# Nanobody substitutions against a phage tail assembly chaperone

The target is a tail assembly chaperone, or possibly one domain of it, from an unclassified Caudoviricetes phage.

Target sequence: MASRFKDFGSPAADKTVPLTFRLYGEDFHAVPSIQGKTLMGLVAESSAEDPGESAKMVLGFFDKVLLAESLVRFNELIDSKDKIVPAETLAEIVGWLVEEYSGRPEEQRED

Starting nanobody, numbered sequentially along the chain: DVQLQASGGGSVQAGGSLRLSCVASQNTDDFILLGWYRQVPGSQRERVALITFGFTRYAGSVEGRFTISRDNAKNSIYLQMNNLKPEDSAVYYCRAINSLSYWGQGTQVTVSS

Structure prediction before any mutation:
């Protein structure tokens, strides 16, 4: 009989390269992988009916994923008066990060 | 397990319109990203239109011509494509992301000169 045991291994142990995006010519680095808890928490909190909560979740996401030096620089950039980062650009960056962090039940297979 | 079913593709002359539909097997409020992507043979799949945290975003090449929307009562997202150009010809895919990424089957859009 099969036992009631399953070893889930070491998923994502080979992901060590930070994600990098460029904004206003400056590179920003994010953790190679985020906790599934973080993504599931975003799903649980992503009510589309409250735009203020959506904005808080977008900004909070950067706090969770940017590496420390990049977070400081990113916050300085988005608070600046001379290099404007529109809200839709912030959402686009989060969308890209979510795309990179999400799992792959059906992924386009390259040739 | 999430399933996405895309439809509404077809052939149209330049300047025409098409509306793509994508039906999810669950409520679209369960996803943090909903979107449409397109691919021509030999190229990578490109973003066309996204809804992320209530924000809509469009590729520059389609802005002003395409509109993404959703209808939670029907578990559906839509892409209204107006003023179509031959460059818009591609296979279009819908996508939904929660903790995992799911893709619909493609629907072909062909725009003739």
């Amino acid at each position: 009989m099969a036992s009631r045991f399953k070893d889930f291994g070491s998923p994502a142990a080979d992901k060590t390269v930070p994600l990098t995006f460029r904004l206003y010519g400056e590179d920003f680095h994010a953790v190679p992988s985020i906790q599934g808890k973080t993504l599931m928490g975003l799903v649980a909190e992503s009510s589309a009916e409250d735009p203020g909560e959506s904005a808080k979740m977008v900004l909070g996401f950067f706090d969770k994923v940017l590496l420390a030096e990049s977070l400081v620089r990113f916050n300085e950039l988005i608070d600046s008066k001379d290099k404007i980062v529109p809200a839709e650009t912030l959402a686009e960056i989060v969308g890209w990060l979510v795309e990179e962090y999400s799992g792959r039940p059906e992924e386009q297979r390259e040739d | 397990d999430v399933q996405l079913q895309a439809s509404g593709g077809g052939s149209v002359q330049a300047g025409g319109s098409l509306r793509l539909s994508c039906v999810a097997s669950q409520n679209t409020d369960d996803f943090i990203l909903l979107g449409w992507y397109r691919q021509v043979p030999g190229s990578q799949r490109e973003r066309v239109a996204l809804i992320t945290f209530g924000f809509t975003r469009y590729a520059g090449s389609v802005e002003g011509r395409f509109t993404i929307s959703r209808d939670n009562a029907k578990n559906s997202i839509y892409l209204q494509m107006n003023n179509l150009k031959p460059e818009d010809s591609a296979v279009y895919y819908c996508r939904a992301i929660n903790s995992l990424s799911y893709w619909g089957q493609g629907t072909q859009v062909t725009v003739s000169s």

Every structure and statement about binding here is a computed prediction, untested by experiment.

## Step 1: F53Q/S99V/L100Q/S101V

With F53Q/S99V/L100Q/S101V, predicted affinity falls sharply from that of the starting design, which remains the incumbent. The binder's F53, in CDR2, had rested against the target's L42, S46, M57, V58 and V94, a largely hydrophobic patch. In CDR3, S99 had packed on target M40, while L100 and S101 only brushed the surface.

The variant has no reliable pose, so its contacts cannot be read. Putting polar glutamine into the hydrophobic patch is a plausible cause, but the substitutions cannot be separated.

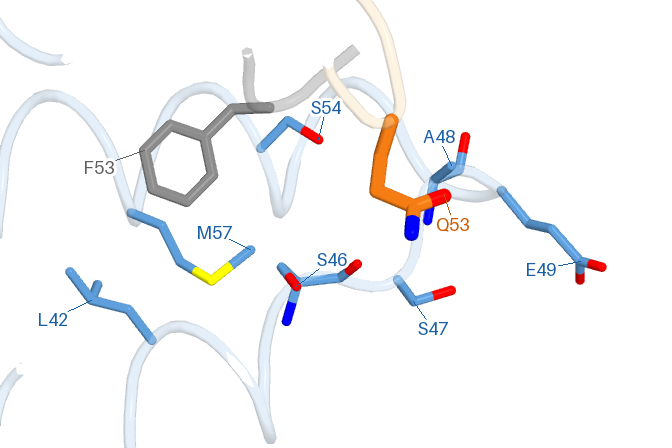
F53Q near target L42, S46 and M57, with the variant laid onto the earlier pose; the old side chain is gray, the new one orange and the target's residues blue. Dashes in these pictures mark polar contacts in a single prediction; the discussion ignores those that don't recur across predictions.

## Step 2: D29S/F31Y/L33M/Y102A

D29S/F31Y/L33M/Y102A is predicted to destabilize the complex severely and is discarded. No dependable binding arrangement emerges.

Of the binder residues replaced, only L33 in CDR1 had packed firmly, against target G95. D29 and F31 grazed target S46, and Y102 made no lasting contact. Glycine leaves a shallow spot on a helix that branched leucine may fill better than flexible methionine, although the CDR loops could also have changed shape.

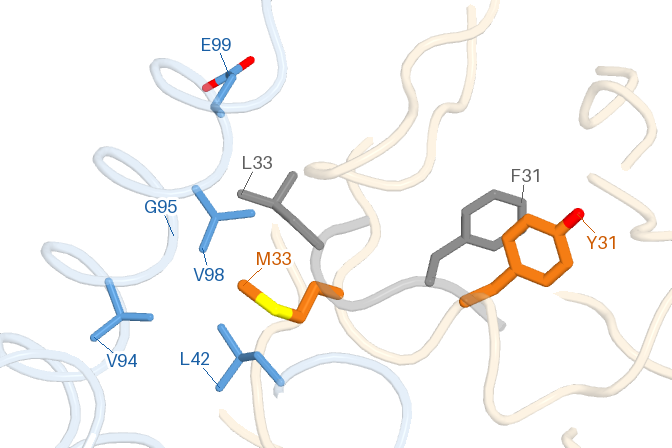
L33M and F31Y, with target L42, V94, G95, V98 and E99.

## Step 3: R57Y

Predicted affinity rises with R57Y, and this variant becomes the incumbent. The binder's R57, in CDR2, had lain against target E88 and E92 and formed a salt bridge with E92. Tyrosine packs on E92 and hydrogen bonds to it.

An acidic surface might seem to call for arginine, but exposed salt bridges often yield little because both charges must shed water. A rigid ring with a hydroxyl may be the cheaper way to engage this glutamate.

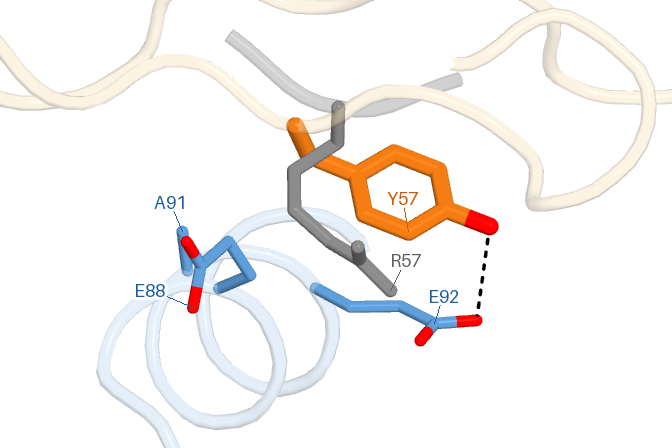
R57Y beside target E88, A91 and E92.

## Step 4: F31Y/G54P/F55A/Y57G

F31Y/G54P/F55A/Y57G lowers predicted affinity drastically, leaving no trustworthy pose, and the incumbent stands. The binder's F55 had covered target S54, A55, V58 and A91, and its Y57 had held target E92. Binder F31 and G54 made only glancing contact.

Alanine and glycine remove both CDR2 rings, while proline restricts the loop's backbone. Any of these could account for the loss.

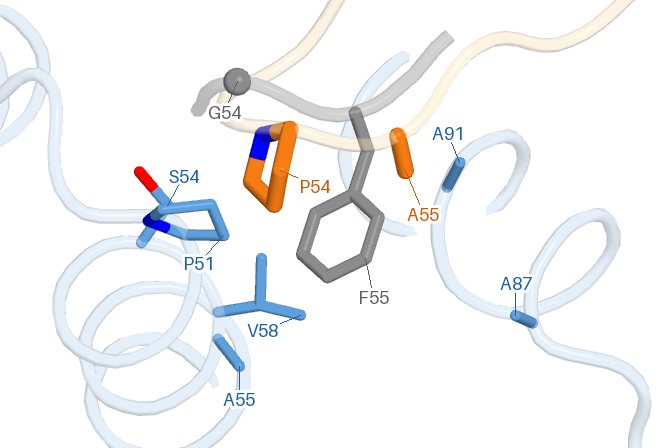
F55A and G54P, with target S54, A55, V58, A87 and A91.

## Step 5: I32V/F53Y/S101Y/Y102R

A steep fall in predicted affinity follows I32V/F53Y/S101Y/Y102R, which is set aside. The variant cannot be placed on the target with confidence.

In the incumbent, I32 in CDR1 sits on target L42, V43 and V98, and F53 reaches target L42, M57, V58, F61 and V94. Valine shortens the first side chain, and tyrosine adds a hydroxyl to the second. Such small changes can be costly in tight hydrophobic packing, though the bulky or charged replacements at the binder's peripheral S101 and Y102 may contribute.

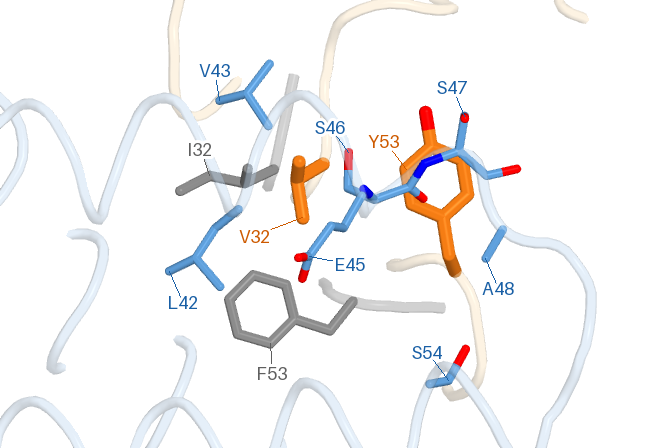
F53Y and I32V near target L42, V43 and S46, with the variant laid onto the earlier pose.

## Step 6: S99G

S99G leaves predicted affinity essentially unchanged, so the incumbent is retained. The backbone of the binder's S99 had hydrogen bonded to the backbone of target G103. Glycine loses that bond here and just skims target L39 and S102. Neither the serine side chain nor this bond appears essential.

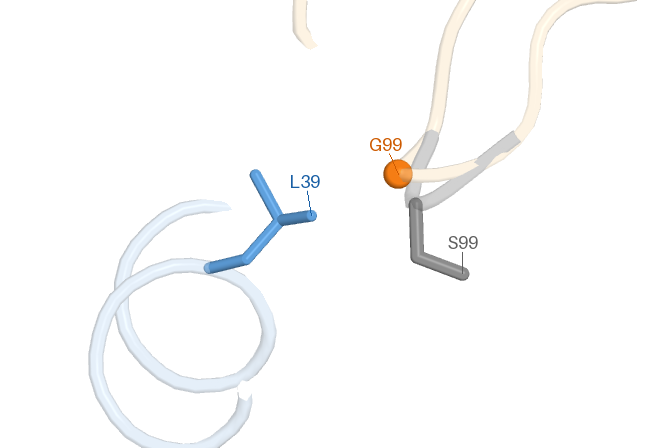
S99G near target L39.

## Step 7: T52F/I97Q/L100Q/Y102N

The combination T52F/I97Q/L100Q/Y102N is predicted to destabilize the complex greatly and is dropped. Again no credible pose is found.

The binder's I97, in CDR3, had packed against target V98, E99 and S102, and L100 against target G103. Glutamines make both sites polar. Binder T52, in CDR2, lay just off target A91, V94 and G95, where phenylalanine may not fit. Lost packing and crowding are both possible, and binder Y102, though not a steady contact, could matter indirectly.

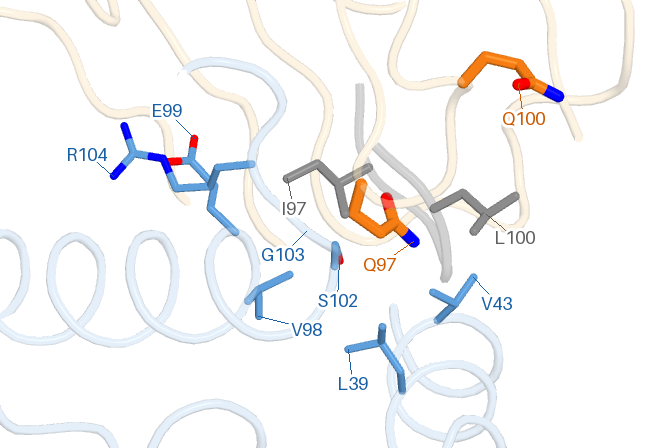
I97Q and L100Q, with target V98, E99, S102, G103 and R104.

## Step 8: Y102I

Predicted affinity falls with Y102I, and the tyrosine is kept. Neither side chain at binder position 102 touches the target consistently. However, the binder's S99 loses its backbone hydrogen bond to target G103, and L100 stops packing there.

Since S99G gave up the same bond without penalty, that loss is an incomplete explanation. The tyrosine may help support the shape of CDR3.

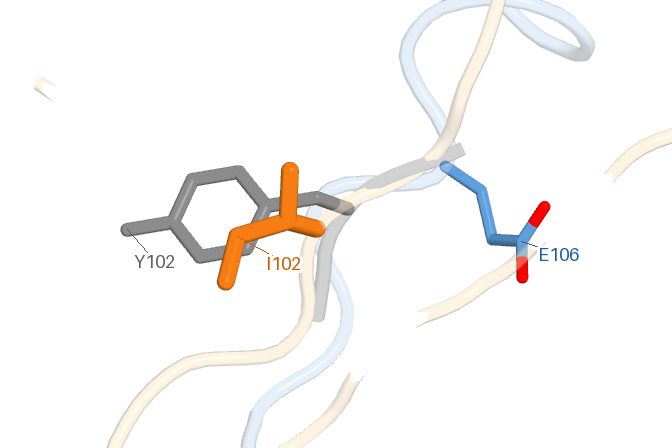
Y102I near target E106.

## Step 9: F53D

F53D alone sends predicted affinity far below the incumbent's and is rejected. No convincing pose remains.

The binder's phenylalanine had nestled among target L42, M57, V58, F61 and V94, with its backbone hydrogen bonded to target S54. Aspartate cannot fill that space and brings a charge into nonpolar surroundings. This isolated substitution points to position 53 as a hydrophobic anchor.

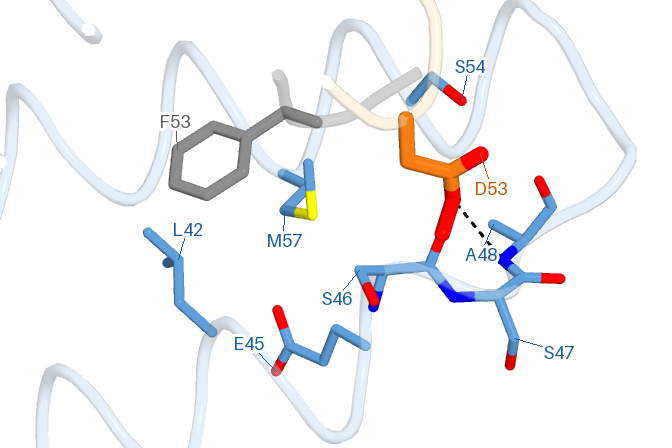
F53D, with target L42, S46, S54 and M57.

## Step 10: F31W

F31W is predicted to destabilize the complex, so the incumbent holds. The binder's F31 had only grazed target S46. Now the backbones of W31 and neighboring D30 both hydrogen bond to S46, while binder S99 loses its bond to target G103.

The larger ring gains no packing of its own. The contacts do not clearly explain the decline, but added hydrogen bonds evidently do not guarantee a better prediction.

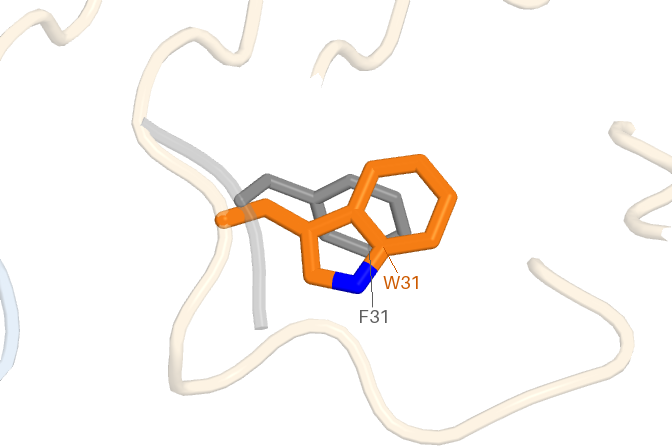
F31W, with no target residue close enough to be drawn.

## Step 11: D29S/F55Y/N98D/S99G

D29S/F55Y/N98D/S99G raises predicted affinity, and all four substitutions pass into the new incumbent. In CDR1, S29 keeps the aspartate's packing on target S47 and adds a hydrogen bond from its backbone to target S46. Binder Y55 covers target S54, A55, V58 and A91 as phenylalanine did. Binder D98, like the asparagine before it, touches only lightly, and G99 retains the backbone bond to target G103.

The new CDR1 bond may help, but no substitution can claim the gain. S99G was neutral alone, and the others are not isolated.

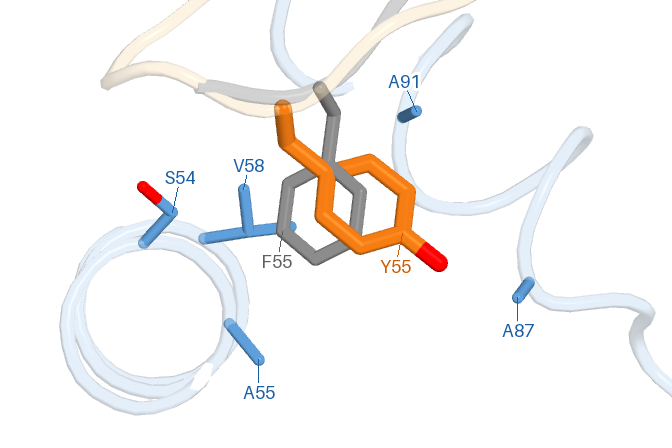
F55Y against target S54, A55, V58, A87 and A91.

## Step 12: G54D

With G54D, predicted affinity drops steeply, and the glycine stays. The binder's G54 had merely brushed target S54. Aspartate hydrogen bonds to that serine, but the whole binder shifts.

Binder R45, T52 and R95 gain contacts with target P105, G95 and G103, respectively. Meanwhile, binder S29 leaves target S47, R47 leaves target W96, and F53 leaves target F61. Glycine probably allows a close approach or a loop conformation that seats the adjacent anchor.

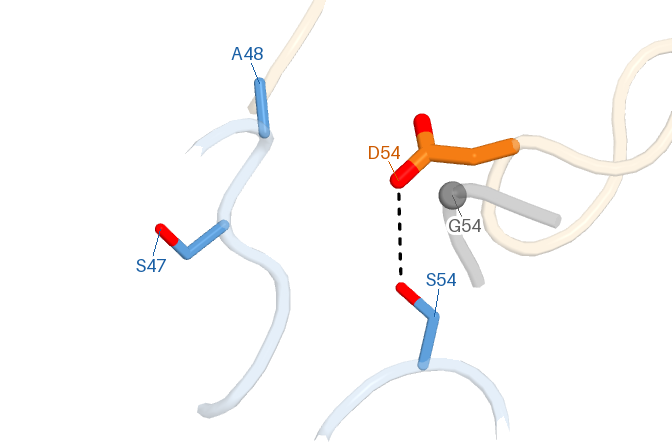
G54D near target S47, A48 and S54.

## Step 13: Y57H

Y57H is predicted to destabilize the complex strongly and is not adopted. Histidine packs on target E92 and hydrogen bonds to it, just as the binder's tyrosine does, so the local contacts do not explain the result.

Farther away, binder R47 loses its packing on target W96, and F53 its packing on target F61. The shorter ring may hold E92 only at the expense of the fit elsewhere.

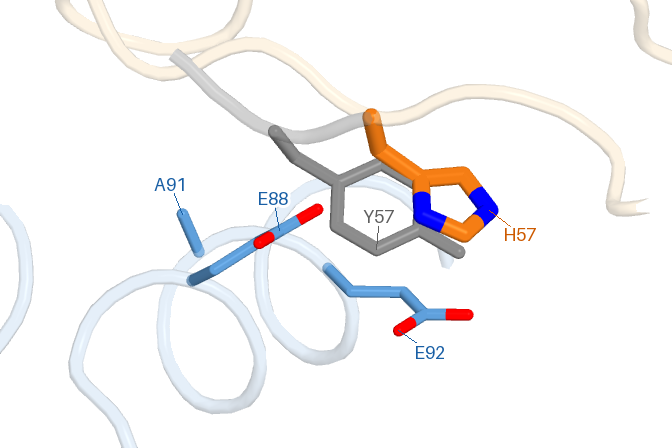
Y57H beside target E88, A91 and E92.

## Step 14: Y57R

The reversion Y57R causes a large fall in predicted affinity, leaving the incumbent in place. Arginine restores the salt bridge to target E92 and packs on target E88. Binder T52 and W103 pick up target G95 and P105, but binder G99 and L100 both let go of target G103.

Tyrosine has now outperformed arginine in two backgrounds, suggesting that shape and reach matter more here than opposite charge.

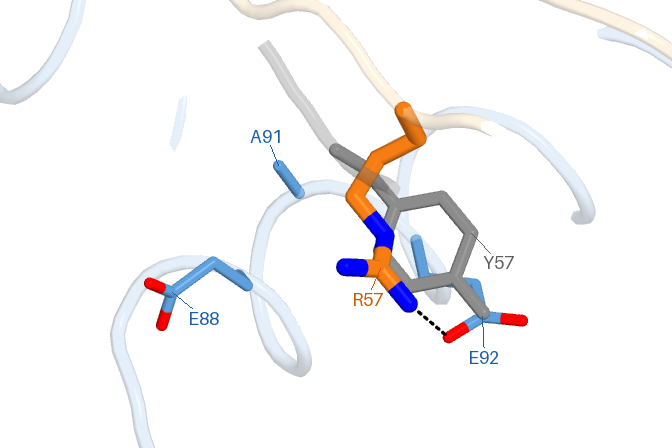
Y57R beside target E88, A91 and E92.

## Step 15: F31M/L33I/Y55F/L100K

Predicted affinity falls heavily with F31M/L33I/Y55F/L100K, and none of these is carried forward. Binder M31 still grazes target S46, and I33 still packs on target G95 and V98. Binder F55 trades target S54 and A55 for A87, while K100 loses leucine's contact with target G103.

The pose shifts, and despite some new contacts, binder S29, R47 and F53 lose packing on target S47, E99 and F61, respectively. Lysine might be repelled by nearby target R104, but the cause is unresolved.

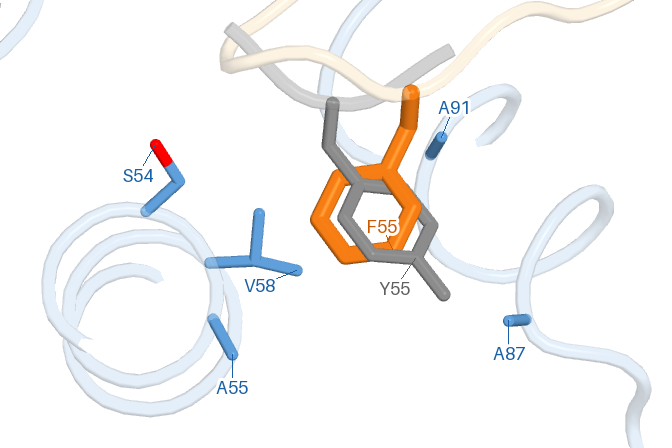
Y55F, with target S54, A55, V58, A87 and A91.

## Step 16: T52V

T52V is predicted to stabilize the complex and becomes the incumbent. The binder's threonine had lightly touched target V58, V94, G95 and V98. Valine's contacts are also light, with A91 in place of G95, but neighboring F53 now packs on target V98 too.

Valine has nearly threonine's shape, with a methyl replacing the hydroxyl. Removing a polar group from this nonpolar recess probably lowers the cost of excluding water and lets the anchor settle.

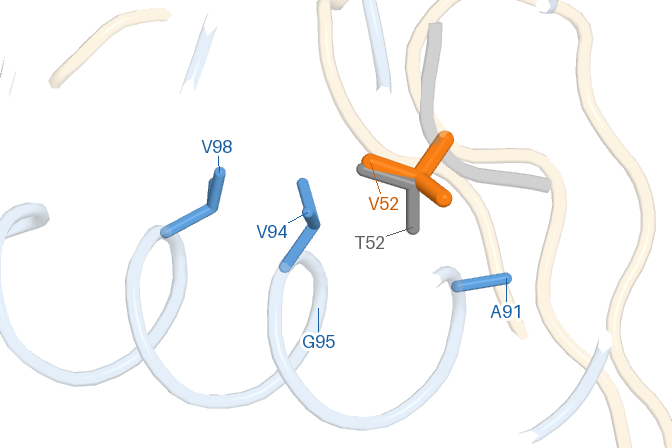
T52V facing target A91, V94, G95 and V98.

## Step 17: S29T/F53W/Y57R/L100Q

S29T/F53W/Y57R/L100Q brings a major loss of predicted affinity, and the incumbent remains. Binder T29 adds a backbone hydrogen bond with target S47. W53 hydrogen bonds to target S46 but no longer packs on target V94 or V98. Binder R57 forms its salt bridge with target E92, and Q100, like leucine, is marginal to the interface.

Binder R47 and R95 also lose their packing on target E99. Y57R was already harmful alone, so tryptophan's share of the loss is uncertain.

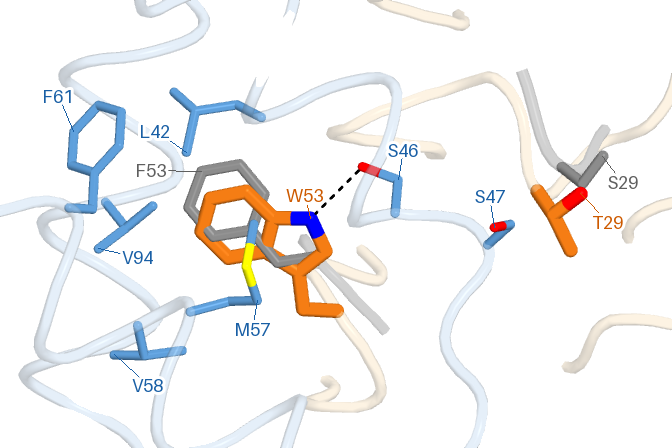
F53W and S29T, with target L42, S46, S47, M57, V58, F61 and V94.

## Step 18: F53R/R95K/L100F/S101G

F53R/R95K/L100F/S101G is predicted to destabilize the complex profoundly and is discarded. The binder adopts a different pose altogether.

Its R53 abandons the hydrophobic patch to hydrogen bond with the backbone of target D63 and L66. Binder K95 pairs with target D79, whereas R95 had paired with E99. Binder F100 lands on target A55, K56 and L59, and G101 has no stable contact. Altering both the anchor and a salt bridge partner probably removes what favored the original site.

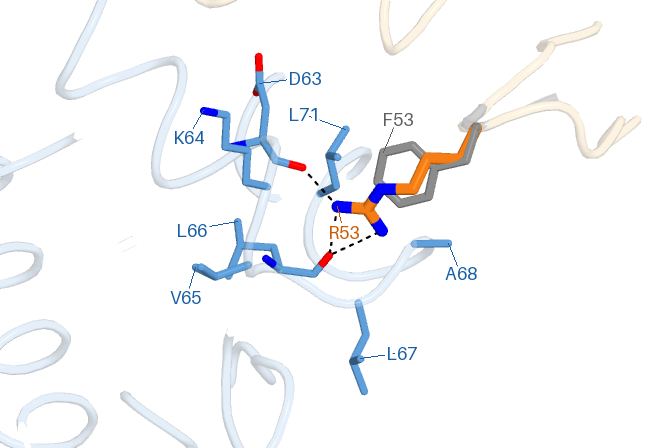
F53R near target D63, K64, V65 and L66, with the old binder laid onto the new pose.

## What this target wants from a binder

The best design is the incumbent from step 16, carrying D29S/T52V/F55Y/R57Y/N98D/S99G. Its interface is modelled with confidence, and its predicted affinity is far above that of the starting nanobody.

Final sequence: DVQLQASGGGSVQAGGSLRLSCVASQNTSDFILLGWYRQVPGSQRERVALIVFGYTYYAGSVEGRFTISRDNAKNSIYLQMNNLKPEDSAVYYCRAIDGLSYWGQGTQVTVSS

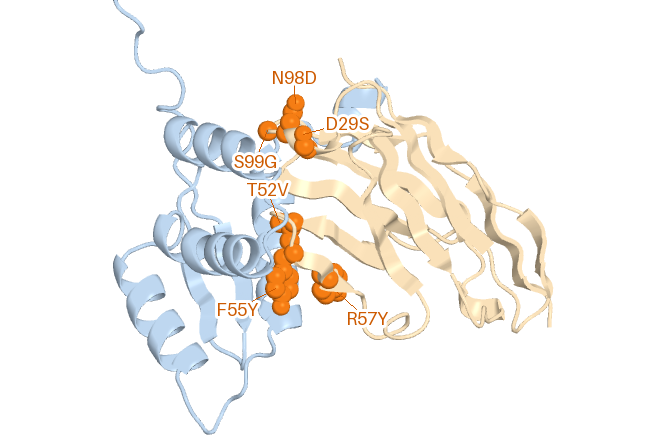
The final complex, with the target pale blue, the binder pale orange and the side chains that differ from the start as orange spheres.

The predictions favor a hydrophobic center built on binder F53, which packs against target L42, M57, V58, F61, V94 and V98. Every variant replacing it fared badly, although only aspartate was tried alone. Beside it, the predictions favor small, nonpolar valine at binder position 52 and glycine at 54. Aliphatic binder residues I32, L33 and I97 extend the packing around target V98, and the ring of binder Y55 covers target A55, V58 and A91. These four were changed only in combinations, so their individual requirements are less certain.

The target's glutamates are met in different ways. At E92, the predictions favor tyrosine at binder position 57 over arginine or histidine. Target E99 forms salt bridges with binder R47 and R95 and a hydrogen bond with binder Y37, a network present from the start. At the rim, binder S29 rests on target S47, and binder position 99 accepts serine or glycine.

The predictions argue against charge at binder positions 53 and 54, tryptophan at 31 and isoleucine at 102. More broadly, they disfavor gaining a hydrogen bond or salt bridge at the expense of the surrounding packing.